# Tuning a minibinder against a bacterial DUF4242 protein

The target is a bacterial DUF4242 domain-containing protein. Its binding site is a largely hydrophobic surface formed by helices, strands and loops, with a few charged side chains.

Target sequence: MAKVLVMRYDKGKVPPSAVTDEFKKTLGGALGKYLEENPQVKFNGLYVNEEGTGICDWEAPDAQAVKKFIDSAGGSYDEIIAVDKLL

The starting binder has 63 residues and four helices: SGEFYDSLRRLGLSERAREVREAARRLERRGVRVTDEILSIAAMLVVALGVDSAEKIERAILN

Predicted starting complex, target first:
């Protein structure tokens, strides 16, 4: 298993100022249900800044596994990279 | 519900909110009952995975 980051600095931006805690819970629940049939990928979080630049944190066998999953859902991203958690 | 689409608009996702609404209409034409659960999946596809068209939303839900 590797840590995989999905970078969205142009496509699919979501500024954080408009997201309520209730809506975040709804999105997290929906994602969890959607992933039940995709145990090869694990979602760890989506982090966004004020401009909506986003980093989506996954665990998977490699970056290709995450790419294949996101592509199958019709999703978008700018880069997908496998990383080591240094600290 | 209207709060759901308002939430997407507040995120600056007005175009994607329109696509979610259109995806719901497409699903209803296929005989799929569009529940709150389906709408929450559609919102997740747009927000978490960056899906950006009604056709893609519909396809992802029907899979």
């Amino acid at each position: 298993m590797a840590k995989v980051l999905v970078m969205r600095y142009d496509k699919g931006k979501v500024p954080p100022s408009a997201v309520t805690d209730e809506f975040k819970k709804t999105l997290g629940g929906a994602l969890g249900k959607y992933l039940e049939e995709n145990p090869q990928v694990k979602f760890n979080g989506l982090y966004v800044n004020e401009e909506g630049t986003g980093i989506c944190d996954w665990e998977a066998p490699d970056a290709q596994a995450v790419k294949k999953f996101i592509d199958s859902a019709g999703g978008s991203y700018d880069e997908i990279i496998a990383v080591d958690k240094l600290l | 519900s209207g709060e759901f689409y308002d939430s997407l608009r507040r995120l600056g996702l007005s175009e994607r909110a329109r696509e979610v609404r259109e995806a719901a209409r497409r699903l209803e034409r296929r005989g799929v009952r569009v529940t709150d659960e389906i709408l929450s999946i559609a919102a997740m596809l747009v927000v978490a995975l960056g899906v950006d068209s009604a056709e893609k939303i519909e396809r992802a839900i029907l899979n």

Binder helix 3 supplies most of the contacts, touching target residues including L27, L31, Y34 and W58, while helix 1 covers target F23. All structures and changes in binding described here are computed rather than measured. Each mutant is made from the running best, initially the starting design.

## 1. L8N, R10F, L11Y

What do L8N, R10F and L11Y do to helix 1? They are predicted to be severely damaging, leaving no reliable binding mode. Binder L8 and R10 only grazed the target, but L11 rested on target A18, V19 and F23, where tyrosine may be too large.

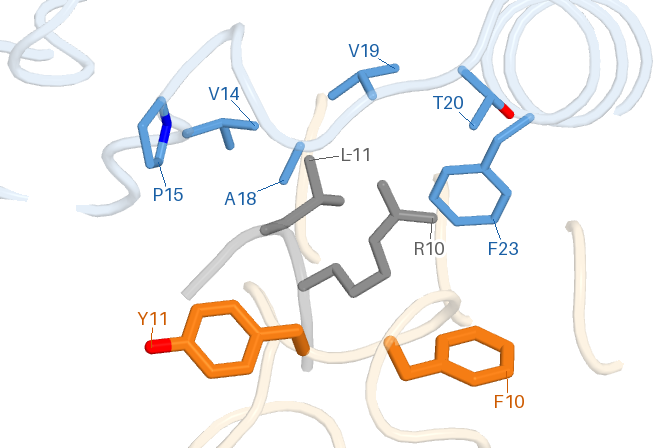
L11Y and R10F overlaid on the earlier pose near target A18, V19 and F23, with old side chains gray, new ones orange and target residues blue. Each close-up shows one of several predicted models, with close polar atoms joined by dashes; the text follows the consensus of the predictions, so the two can differ.

## 2. L49F

Does helix 3 accept an aromatic ring through L49F? The modelled interaction gets far weaker, and the binder's placement becomes uncertain. Binder L49 lay against target W58 and F69, with a backbone hydrogen bond to S76. Phenylalanine is also hydrophobic, which suggests that shape matters here.

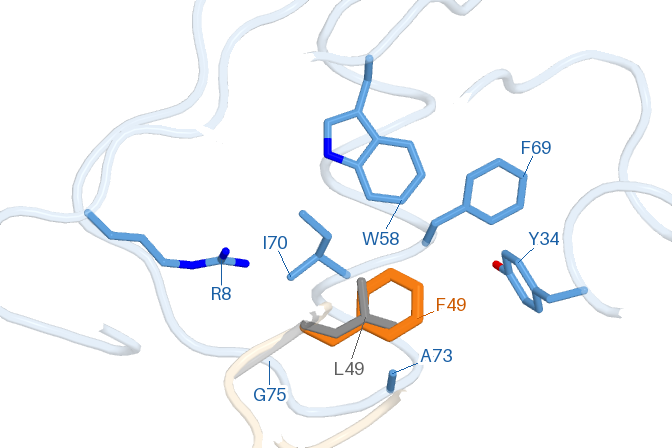
L49F among target Y34, W58 and F69.

## 3. L49M

What about the more flexible L49M? This too is strongly disfavored by the calculation, with no dependable complex. Methionine is close to leucine in size but unbranched, so the fit against target W58 and F69 may rely on leucine's forked tip.

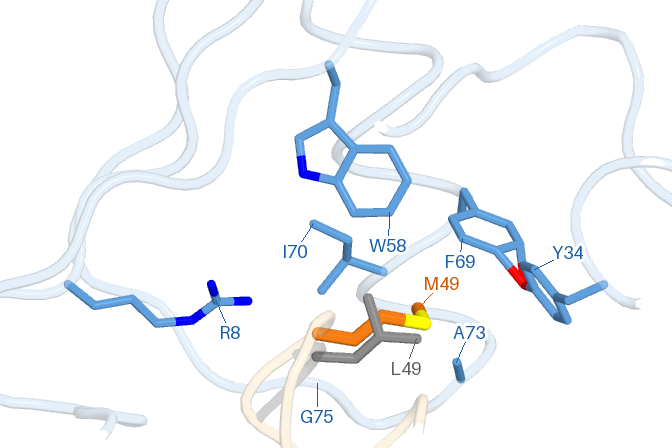
L49M beside target W58, F69 and I70.

## 4. R10W, V47W, A48W

How does the binder fare with three tryptophans, R10W, V47W and A48W? The combination is predicted to be highly damaging. In helix 3, the backbones of V47 and A48 hydrogen-bonded to target R8, and V47 touched target V14 and L27. Adjacent large rings may crowd this stretch, which could explain why no clear docking remains.

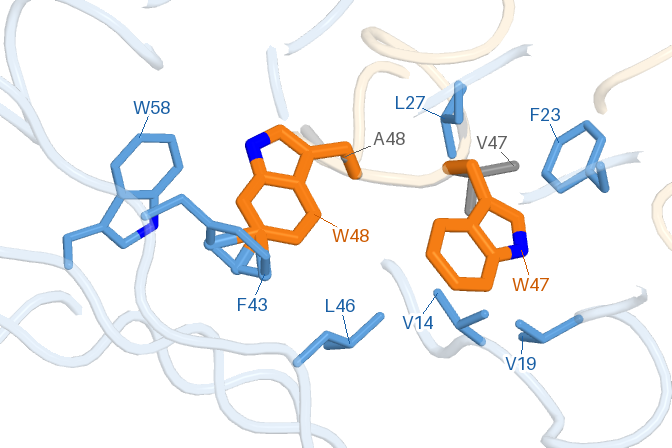
V47W and A48W near target V14, L27, F43 and L46.

## 5. L49K

Can the binder take a charge with L49K? The calculation strongly disfavors it and cannot place the binder with confidence. Lysine would bring a charged group to target W58 and F69, where shedding its water is probably costly.

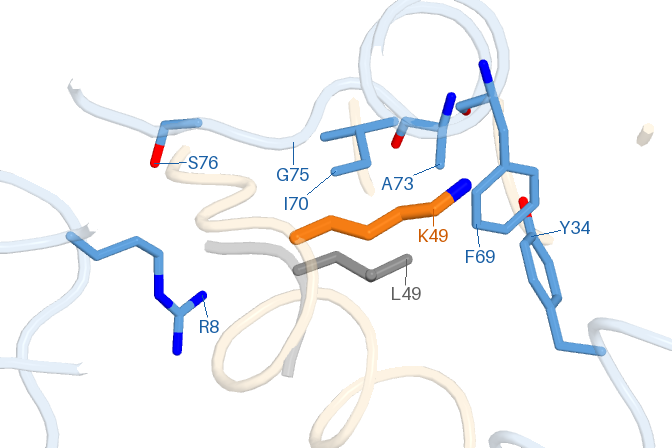
L49K overlaid on the earlier pose near target R8, Y34 and F69.

## 6. L11D, R16V, V51W

What follows from L11D, R16V and V51W? The modelled interaction becomes much weaker, with no settled arrangement. Aspartate puts a charge by target F23, valine cannot make arginine's hydrogen bond to the target K13 backbone, and tryptophan enlarges a loop residue next to target G74. Any of these could contribute.

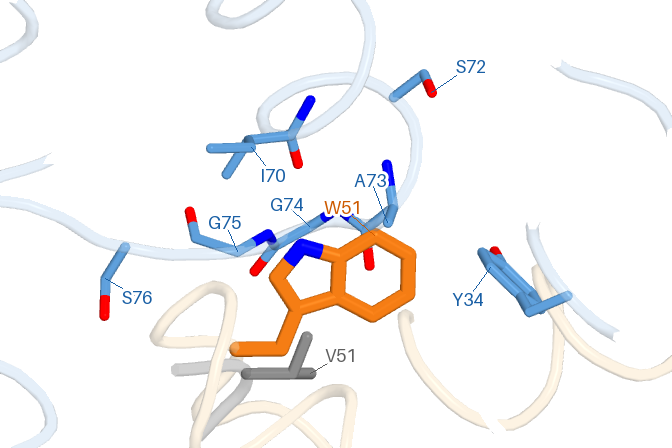
V51W overlaid on the earlier pose near target A73, G74 and G75.

## 7. S7T, E37R, V51I

How do S7T, E37R and V51I act together? They are predicted to be very damaging, and the docking is unreliable. Binder S7 and V51, against target F23 and G74 respectively, change modestly. Binder E37 formed a salt bridge with target K33, so charge reversal is a plausible cause, though it is not isolated.

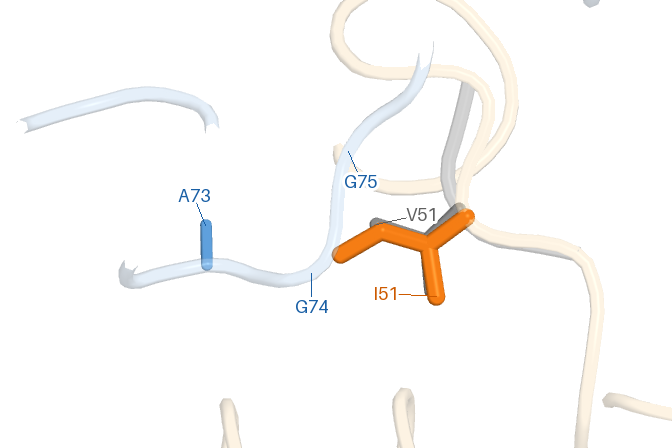
V51I overlaid on the earlier pose beside target A73, G74 and G75.

## 8. E28R

What does reversing a charge in helix 2 with E28R do? It is predicted to be advantageous, and this mutant becomes the running best. Neither side chain makes a lasting contact with the target, and binder A60 loses its backbone hydrogen bond to target Y34. The contacts do not explain the gain.

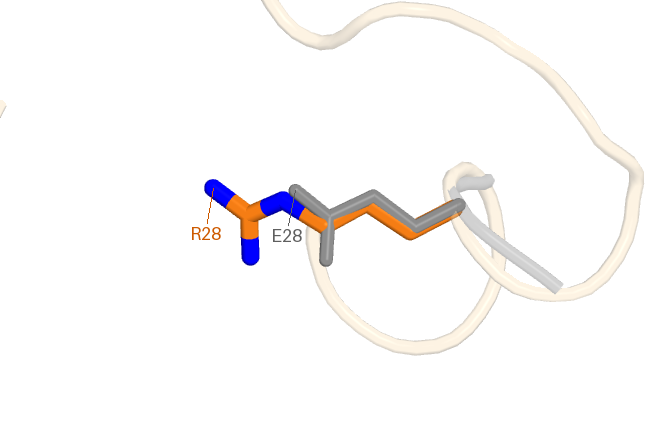
E28R, with no target residue near enough to draw.

## 9. L11Y, E37K, M44L

With R28 carried forward, what comes of L11Y, E37K and M44L? The set is heavily disfavored by the calculation, which finds no convincing complex. It alters three contacts at once: binder L11 on target V19 and F23, the salt bridge to target K33, and binder M44 across target A30, L31 and Y34.

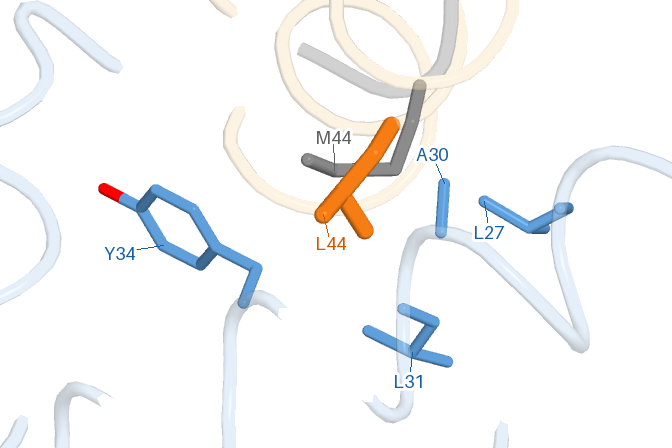
M44L among target L27, A30, L31 and Y34.

## 10. L11E, L13M, K56Y

Where do L11E, L13M and K56Y lead? The modelled interaction gets far weaker and loses its defined geometry. Binder L13, in a loop, and K56, in helix 4, only brushed the target. The likelier trouble is a charge replacing binder L11 against nonpolar target V19 and F23.

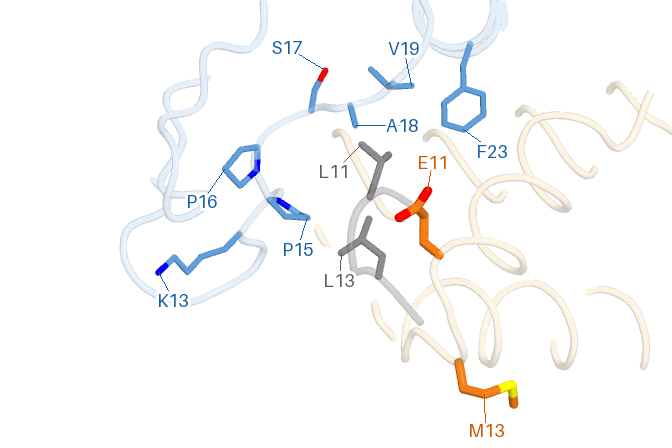
L11E and L13M overlaid on the earlier pose near target P15, V19 and F23.

## 11. L45E

Does helix 3 accommodate L45E? This single mutation is predicted to be severely damaging, with no trustworthy placement. Binder L45 leaned on target Y34, and a carboxylate is probably a poor substitute for leucine against that ring.

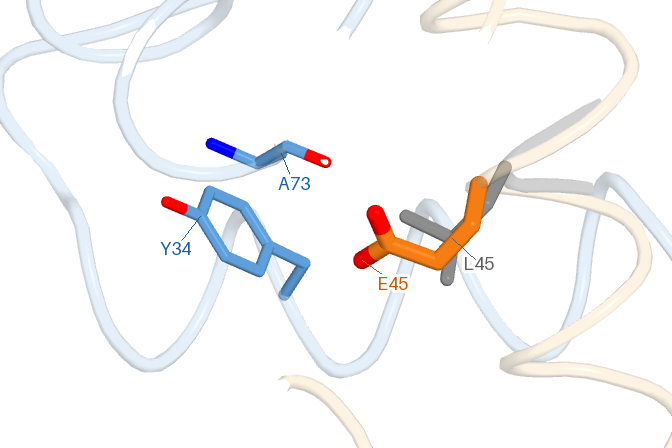
L45E beside target Y34 and A73.

## 12. A48Y

Is there room for A48Y? It is predicted to be tolerated, with no clear gain, so the running best keeps alanine. Tyrosine retains the backbone hydrogen bond to target R8 and reaches target L27 and L46, while binder K56 settles against target G74. There seems to be space here, although these added contacts bring no evident benefit.

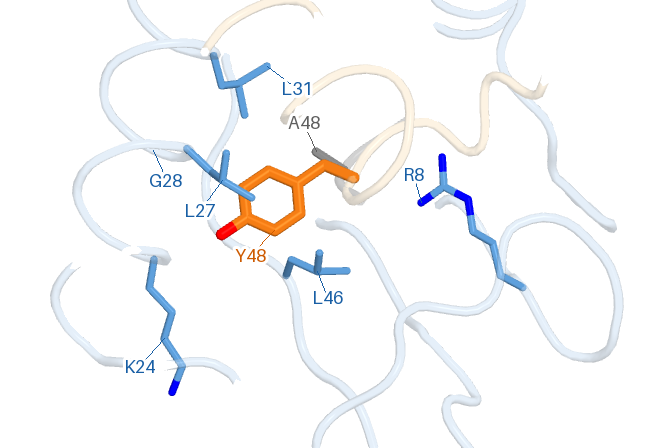
A48Y near target R8, L27, L31 and L46.

## 13. F4L, E37M, V51Y

What is the effect of F4L, E37M and V51Y? The calculation disfavors them sharply, leaving the binding mode unresolved. Binder F4 touched target T26 and now shrinks, methionine cannot form the salt bridge to target K33, and tyrosine adds bulk by target G74. Their effects cannot be separated.

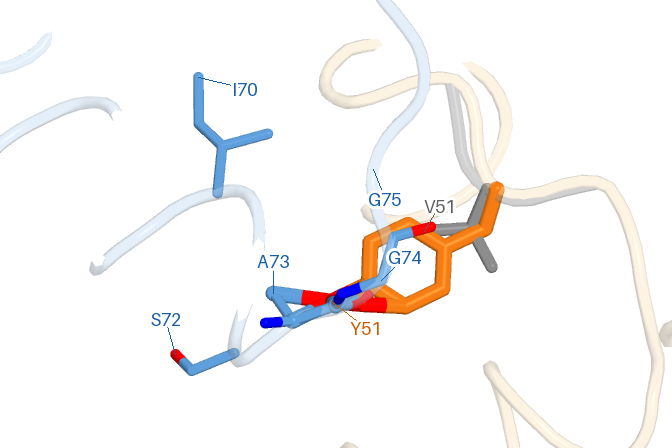
V51Y near target S72, A73, G74 and G75.

## 14. S7N, L13K, A43L

How does the binder respond to S7N, L13K and A43L? Its modelled interaction is much weaker, with no reliable fit. Binder S7 sat on target F23, A43 skimmed target F23 and L27, and L13 lay near target K13 and P15. A new lysine beside the target's own might be repelled, but this is only one candidate.

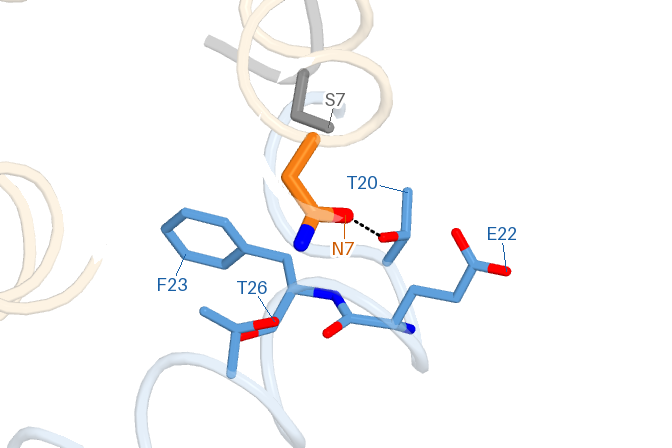
S7N near target T20, E22, F23 and T26.

## 15. L13F, L45W, L49N

What if three leucines change, through L13F, L45W and L49N? The result is predicted to be highly damaging, and the complex is poorly defined. Asparagine probably cannot replace leucine's nonpolar contact with target W58 and F69, and tryptophan may crowd target Y34.

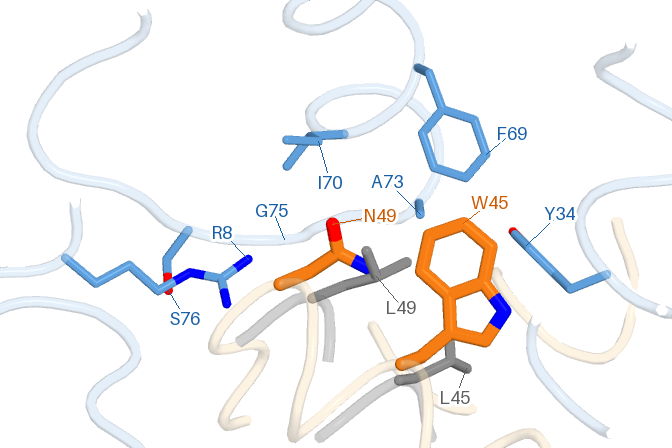
L49N and L45W overlaid on the earlier pose near target Y34, F69 and S76.

## 16. S7P, L8V, I41E

What happens with S7P, L8V and I41E? They are strongly disfavored by the calculation, and no credible docking emerges. Binder S7 and L8 both met target F23, and proline may distort their helix. Glutamate also puts a charge where binder I41 lay against target Y34.

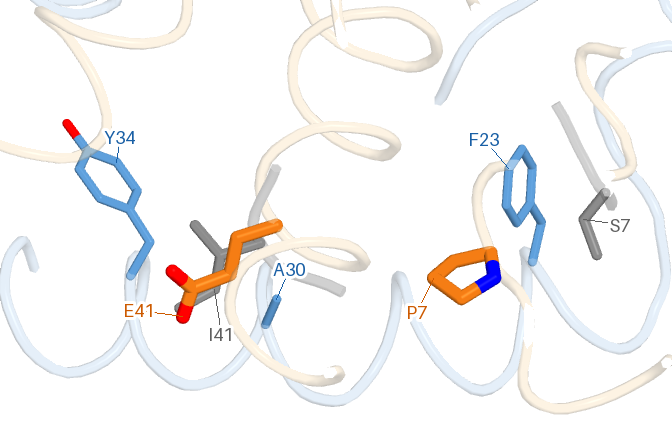
I41E and S7P with target F23, A30 and Y34.

## 17. R16I, A43L, A48I

What do R16I, A43L and A48I do together? The modelled interaction gets stronger, and all three join R28 in the running best. Binder I16 now rests on target K13, and L43 turns a glancing touch on target F23 and L27 into firm packing. Binder I48 keeps the backbone hydrogen bond to target R8 and reaches target L31 and F43.

Elsewhere, binder L13 gains target A18 and F23, and binder I41 gains target A30. Binder S7, L11 and V51 ease away from target F23, V19 and G74, respectively. Branched nonpolar side chains plausibly fill space the alanines left empty, but no single mutation can take the credit. A43L also appeared in mutant 14, so the predicted loss there probably involved its companions.

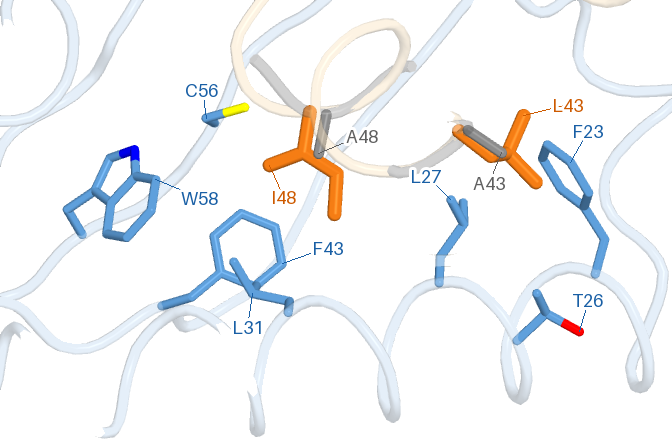
A48I and A43L among target F23, L27, L31 and F43.

## 18. V51L

Does lengthening a loop side chain with V51L matter? The modelled interaction is essentially unchanged, and valine stays. Leucine presses on target A73, G74 and G75, which valine only brushed, but binder I41 loses its contact with target A30, perhaps offsetting the gain.

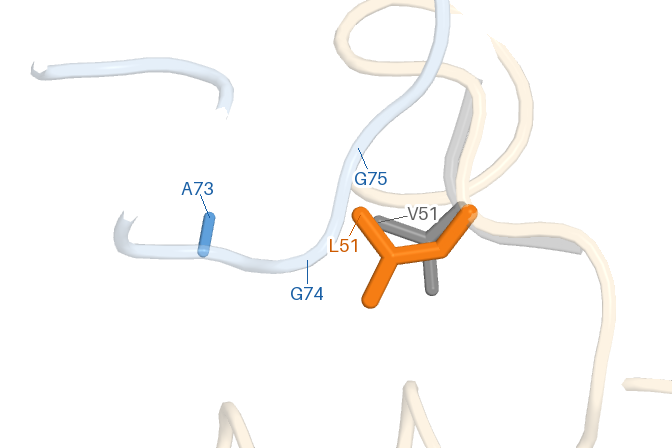
V51L beside target A73, G74 and G75.

## 19. I48V

What does trimming a carbon with I48V do? It is predicted to be tolerated without improving on the running best, which keeps isoleucine. Valine preserves the backbone hydrogen bond to target R8 and the packing against L31 and F43, while binder L13 picks up target V14. The smaller branched side chain appears sufficient.

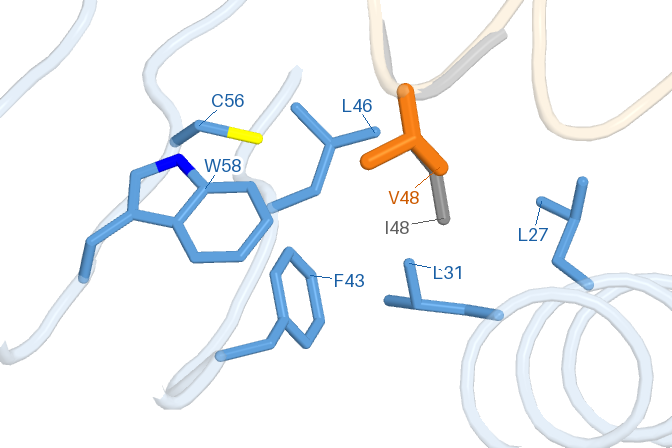
I48V among target L27, L31, F43 and L46.

## What the target wants from a binder

The overall best is mutant 17, carrying R16I, E28R, A43L and A48I. Its interface is confidently modelled, and its predicted interaction is far stronger than that of the starting design.

Final sequence: SGEFYDSLRRLGLSEIAREVREAARRLRRRGVRVTDEILSIALMLVVILGVDSAEKIERAILN

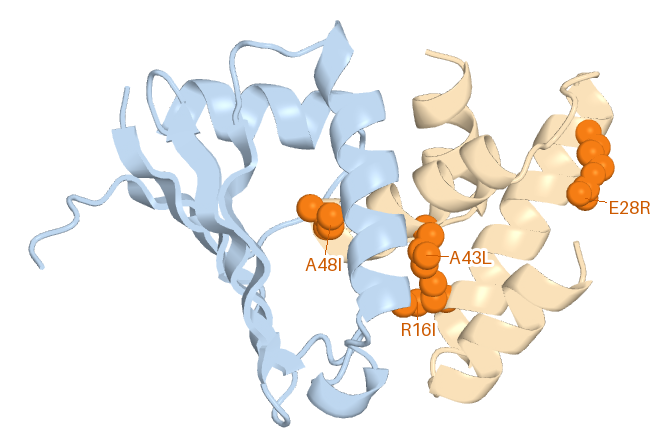
The final complex, with the target pale blue, the binder pale orange and side chains that differ from the start as orange spheres.

The predictions favor a nonpolar face on binder helix 3. L43 covers target F23 and L27, M44 and L45 meet target Y34, and V47 touches target V14 and L27. At binder position 48, isoleucine or valine reaches target L31 and F43. Position 49 appears to need leucine against target W58 and F69, since even phenylalanine and methionine are strongly disfavored. Backbone hydrogen bonds from binder positions 48 to 50 tie this region to target R8 and S76.

Around that core, the favored design keeps L11 and L13 on target A18 and F23, I16 on target K13, and an acidic E37 opposite target K33, although these positions were changed only in combinations. Binder R28 is favored without any steady contact.

The predictions argue against charges at binder positions 45 and 49 and, less directly, at 11 and 41. They also discourage giving up the salt bridge or adding several large rings at once. Extra contact alone, as with A48Y or V51L, need not strengthen predicted binding.